# Fitting a minibinder to octopus replication protein A

The starting design is an 86-residue minibinder that rests its third and fourth helices against the 14 kDa subunit of octopus replication protein A. All structures and binding effects here come from computation, not measurement.

Target sequence: MSTLKQVISRINGSMMPKFQGRKACLLGIAEGVDSSGLSFQLKTCDNVNVKVYLTEPLNEYVGGLTEVFGEVSSNTSINCHDYVLFTKEQTDSFDMEMYNTAVEMISKYPEKYLVGVRNVK

Starting binder: QDILDWTEEEVVELIKYLKEKYGADDAVKLILELFGKSSSKNSKKKIKKFFKLLFKVILEELGDEISPEIANLFFDGFLFFLIPKR

The predicted pose of the binder on its target:
């Protein structure tokens, strides 16, 4: 009997309402960190501003292209359990429009594609 | 002629031909093979532009007919190409 593996879907900001209470991956531009370091703003690949909540204060600079893994908590917020920061060079060369197109087109085939980042530990 | 220079219409017609002759799954495999051969001789900009076209056309023409196995191969490869590695 195999253990079911959790697949975390890559979504954009417009998909947030239907993903409330579900795990997801958001990719966007991190733009503002609050003074406590416990949240930051992410502008998603479809230009929706999402508040990212953390369990521990940030101990590094957060800006530019950022990948957030967490549970969607509202139309515009996500509870982050992990994130990946990219360099300025990676940010400057990243085609956000193409990524958003991929996310939207893949979302049309959920029964054929178990899209996302596997939660493998 | 190099497939990366083809118009959308030419790519659509090739995909329809391959689907009719070999089926949807094999059509995707053959197109990806042709793309791989051509990409080694072309710029990143041209490769990226063609990937956008190919992604759109394959989903529009074959999306309902490809197996989950081929869909996973295609989508995973495309996302891997797009997303930077750390």

The binder's F55, L59, F75, F78, L79 and L82 cover a largely hydrophobic stretch of target helix, including M98, A102, M105 and I106, and neighbouring Y113. The binder's tail reaches toward the target's F86 and Q90. Each mutant is compared with the current lead, initially this design.

## The tail and the helical face

Does P to D at position 84 reduce predicted binding? Yes, it reduces it. This tail proline nestles among the target's L65, F86, Q90 and F94, and the mutant has no reliable pose. A charged aspartate probably suits that mostly greasy pocket poorly.

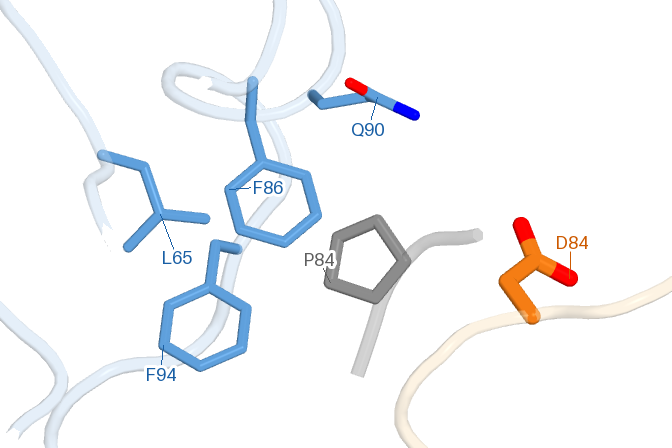
P to D at 84, overlaid on the earlier pose near target L65, F86, Q90 and F94, with the old side chain gray, the new orange and target residues blue. Each close-up shows one of several predicted models, with close polar atoms joined by dashes; the text follows the consensus of the predictions, so the two can differ.

Do L to A at position 59 and F to H at position 75 hurt modelled binding? Yes, they hurt it. L59 lies against the target's M105, and F75 against its I106 and Y113. The mutant's placement is uncertain. Both substitutions remove hydrophobic surface, so either could be responsible.

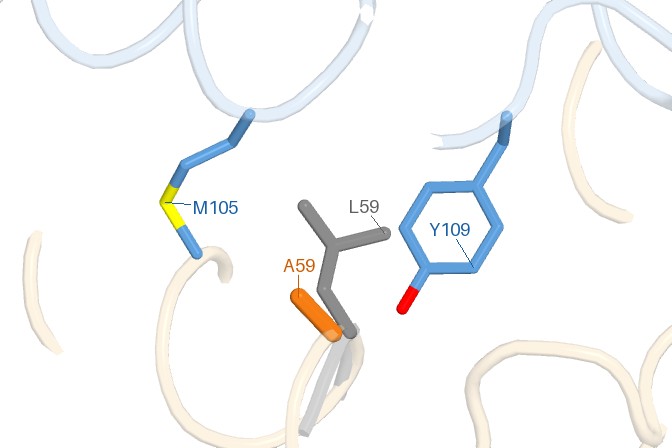
L to A at 59, overlaid on the earlier pose beside target M105 and Y109.

Does F to M at position 51 make the binder stickier? No, it is predicted to be about equally sticky. Neither side chain keeps steady contact with the target, which may explain the indifference, although the binder's F55 picks up target T101. The lead stays unchanged.

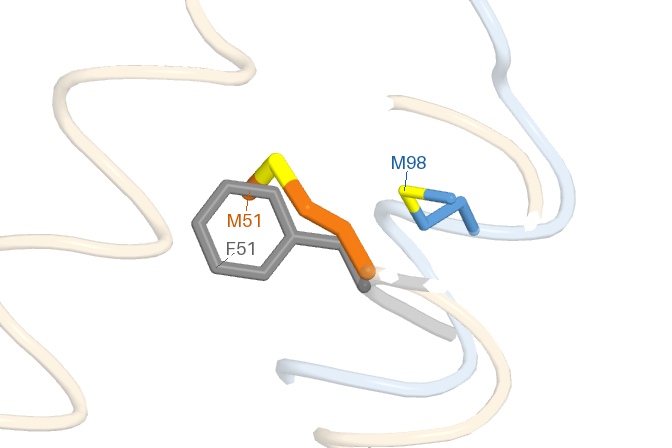
F to M at 51, near target M98.

Could F to W at position 75, with R to N at position 86, cost the binder some grip? Yes, the predicted grip loosens. In the lead, F75 meets target I106 and Y113, while the terminal R86 lies on target V84 and F86. Without a dependable pose for the mutant, the contacts cannot say which substitution matters.

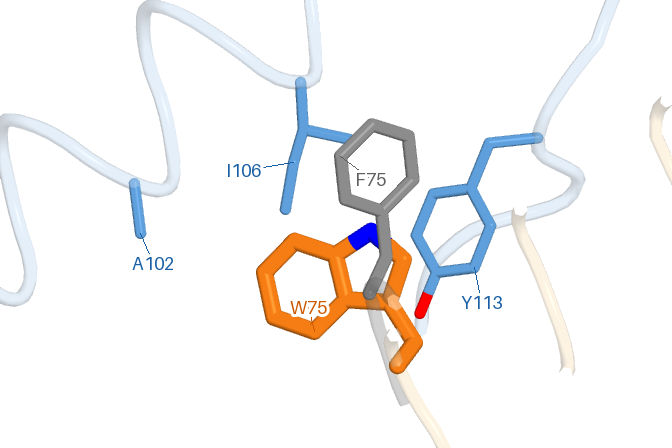
F to W at 75, overlaid on the earlier pose near target A102, I106 and Y113.

Do L to M at position 59 and I to L at position 66 sacrifice binding strength? No, computed strength improves. M59, in helix 3, keeps the target's M105 and trades a backbone hydrogen bond to Y109 for packing against it, while the binder's D64 gains a hydrogen bond to that tyrosine. Loop residue 66 keeps its backbone bond to target K112. Flexible methionine may fit this surface better, but the credit belongs to the pair, and both enter the lead.

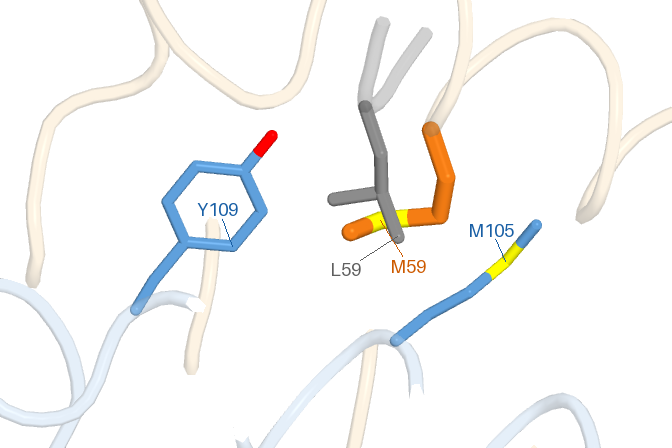
L to M at 59, beside target M105 and Y109.

## Around the target's Y99 and F86

What is the verdict on I to V at position 83? Detrimental, by prediction. Isoleucine in the tail touches the target's R10 and Y99, whereas the shorter valine reaches only Y99. The salt bridge from binder K52 to target D95 also disappears. The extra carbon may help seat the tail.

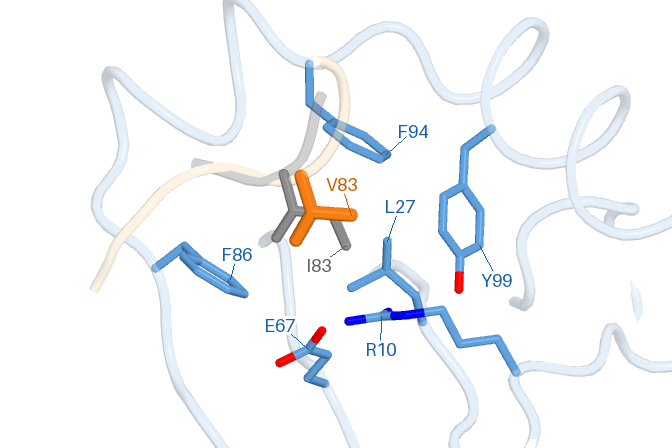
I to V at 83, with target R10, F86 and Y99 nearby.

Do L to F at position 82 and R to P at position 86 reduce expected binding? Yes, sharply. L82 sits on target M98 and Y99, R86 touches target V84, and the mutant finds no convincing pose. The ring might crowd the helix, or proline might constrain the tail.

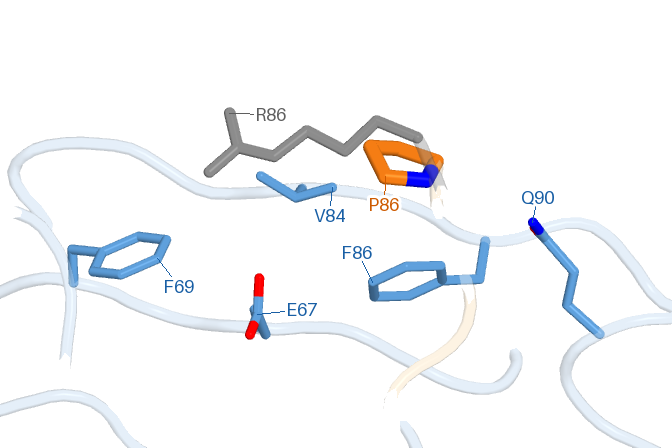
R to P at 86, near target V84, F86 and Q90.

Do F to K at position 75 and K to M at position 85 hurt predicted binding? Yes, badly, and the complex cannot be placed with confidence. K85 bonds to target Q90 through the backbone, which methionine could also do. A charge where F75 covered target I106 and Y113 is the likelier problem, though it is not tested alone.

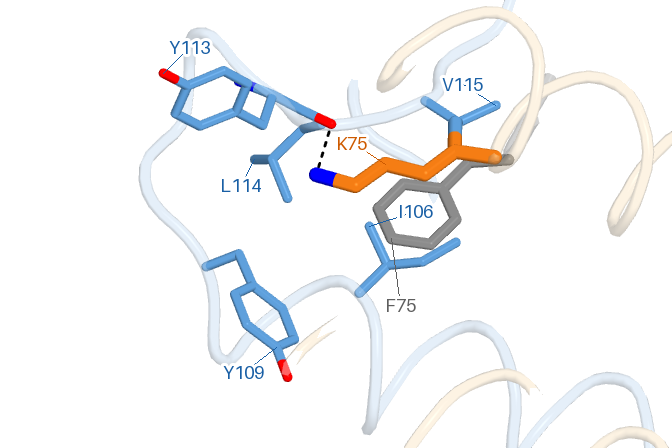
F to K at 75, near target I106, Y109 and Y113.

Does L to K at position 79 make the binder stickier? No, it is modelled as far less sticky. This helix 4 leucine packs against the target's Y99 and I106, and with lysine no trustworthy pose emerges. Burying a charge there is probably costly.

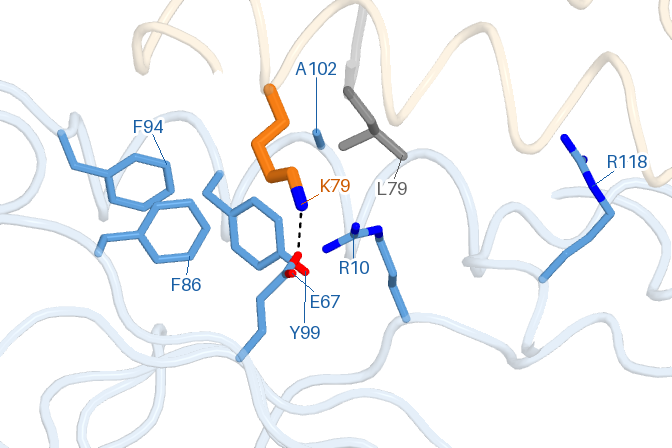
L to K at 79, among target R10, Y99 and A102.

## The polar edges

Could K to E at position 52 cost some grip? Yes, the computed grip loosens. Glutamate still touches the target's M98 but loses the salt bridge to D95, which it would likely repel. Farther away, binder G63 and D64 lose backbone bonds to target K112.

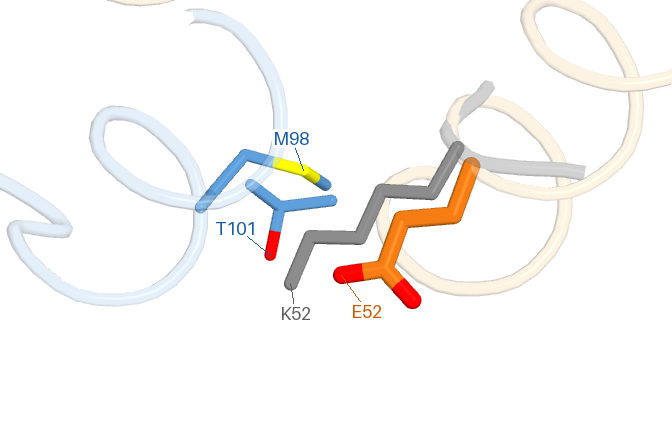
K to E at 52 near target M98 and T101, with the old binder overlaid on the new pose.

Does K to Y at position 85 sacrifice binding strength? No, predicted strength improves. Lysine offered only a backbone bond to target Q90. Tyrosine hydrogen-bonds to the target's R10 and E67 and packs on its E67 and F86, while binder P84 now bonds to Q90. A ring with a polar tip seems well matched to this mixed patch, and Y85 joins the lead.

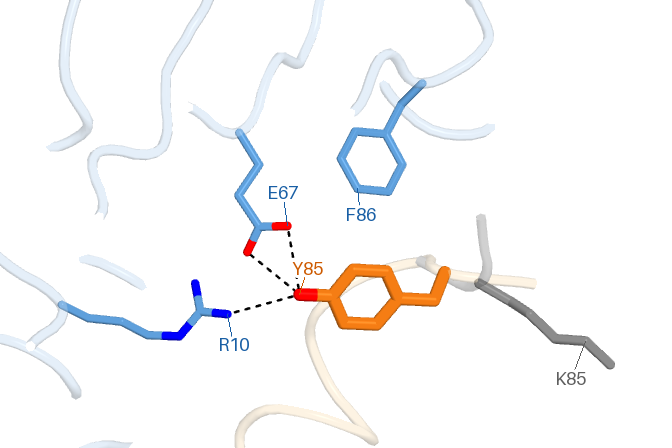
K to Y at 85, beside target R10, E67 and F86.

## Along helix 4

And the verdict on F to W at position 75, this time alone? Beneficial, in the model. Tryptophan keeps the target's I106 and Y113 and also reaches A102, plausibly filling the hydrophobic surface more fully. The earlier setback with W75 may therefore reflect its partner substitution or the older background. W75 is carried forward.

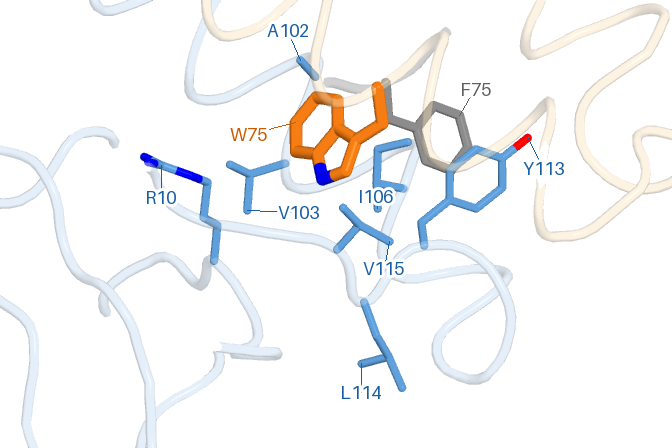
F to W at 75, among target A102, I106 and Y113.

Does P to A at position 68 reduce predicted binding? No, it increases it. Proline only grazes the target's K112, whereas alanine packs against K112 and L114. The binder's D64 and W75 also gain contacts with target Y109. Removing the rigid ring may let this end of helix 4 settle closer, and the mutant becomes the current lead.

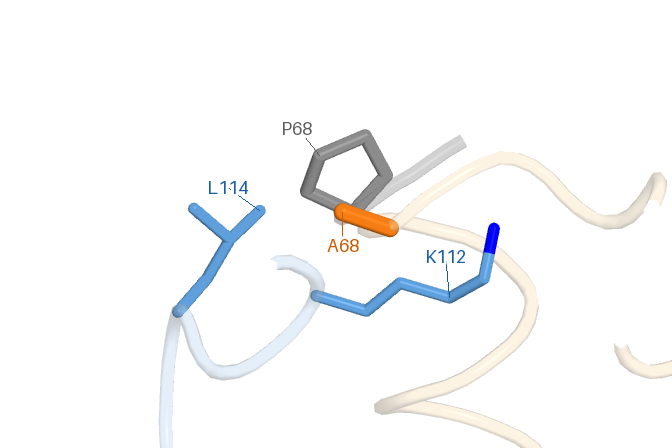
P to A at 68, beside target K112 and L114.

Do K to Y at position 52 and W to L at position 75 hurt modelled binding? Yes, severely. Y52 keeps the target's M98 but gives up the D95 salt bridge. L75 holds target I106 and Y113 but no longer reaches Y109 or K112. Either loss could contribute.

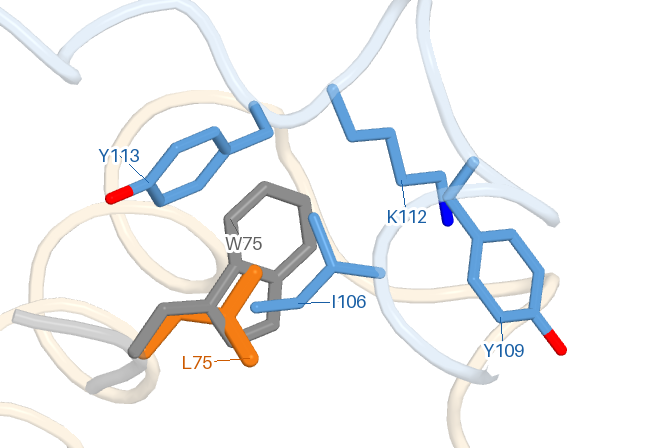
W to L at 75, near target I106, Y109, K112 and Y113.

Does A to W at position 71 make the binder stickier? No, it is expected to be much less sticky. Alanine hardly meets the target's K112, and tryptophan packs on both Y109 and K112. Yet binder K52 loses target D95, and binder F55 loses target I106. The bulky ring may gain local contact by shifting the rest of the interface.

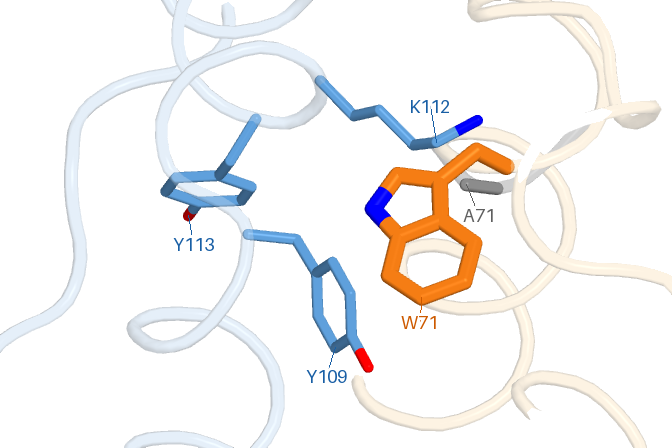
A to W at 71, near target Y109, K112 and Y113.

Could N to Q at position 72 cost some grip? Yes, the predicted grip loosens. Asparagine hydrogen-bonds to the backbone of target K112, while glutamine merely brushes K112 and V115. The salt bridge to target D95 goes too. The longer side chain probably puts its amide out of position.

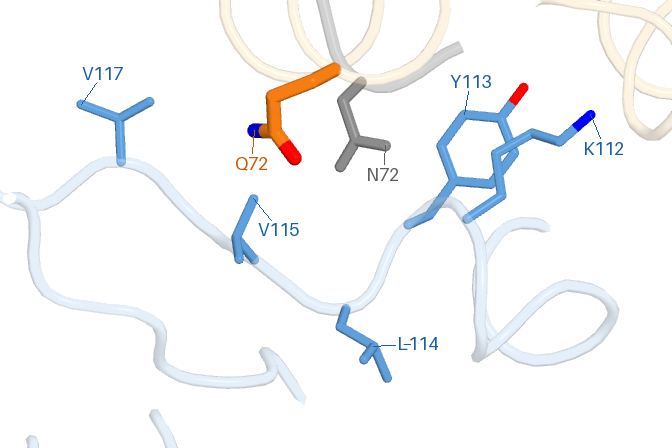
N to Q at 72, near target K112, Y113 and V115.

Does L to E at position 82 sacrifice binding strength? Yes, a great deal of computed strength is lost. Leucine packs on the target's M98 and Y99, but glutamate only skims F94 and M98, and binder D64 and W75 lose contacts with target Y109. A carboxylate likely fares poorly on this hydrophobic patch, near the target's acidic D95.

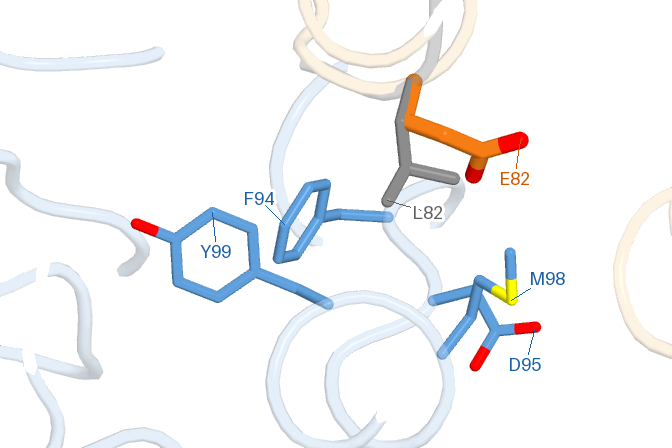
L to E at 82, near target F94, D95, M98 and Y99.

## What this target wants

The best design carries M59, L66, A68, W75 and Y85. It is predicted to bind far better than the start, with a confidently modelled interface.

Final binder: QDILDWTEEEVVELIKYLKEKYGADDAVKLILELFGKSSSKNSKKKIKKFFKLLFKVIMEELGDELSAEIANLFWDGFLFFLIPYR

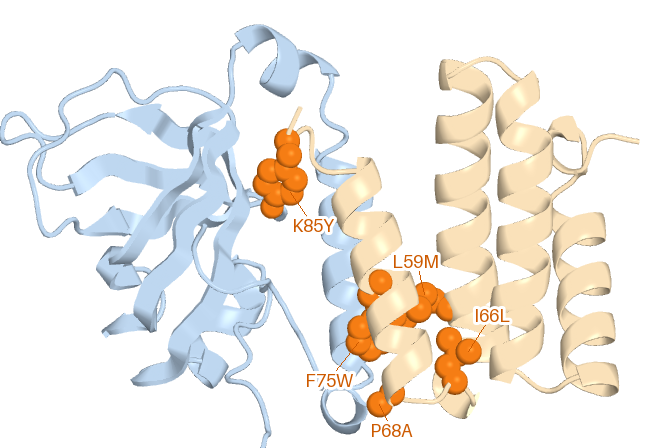
The final complex, with the target pale blue, the binder pale orange and side chains that differ from the start as orange spheres.

The predictions favor a hydrophobic core, with binder F55, M59, W75, F78, L79 and L82 covering the target from M98 to Y113. Position 75 does best with a large aromatic, and 79 and 82 with leucine. In the tail, they favor isoleucine at 83, proline at 84 in the pocket by target F86 and F94, and tyrosine at 85 reaching target R10 and E67.

At the edges, the preferred pattern is a positive residue at 52 facing target D95, small side chains at 68 and 71, and asparagine at 72. Binder D64 and L66 add hydrogen bonds around target Y109 and K112. The predictions argue against charges at 79, 82 and 84, an acid at 52, shortening 83, lengthening 72, and bulk at 71 that gains contacts locally while losing them elsewhere.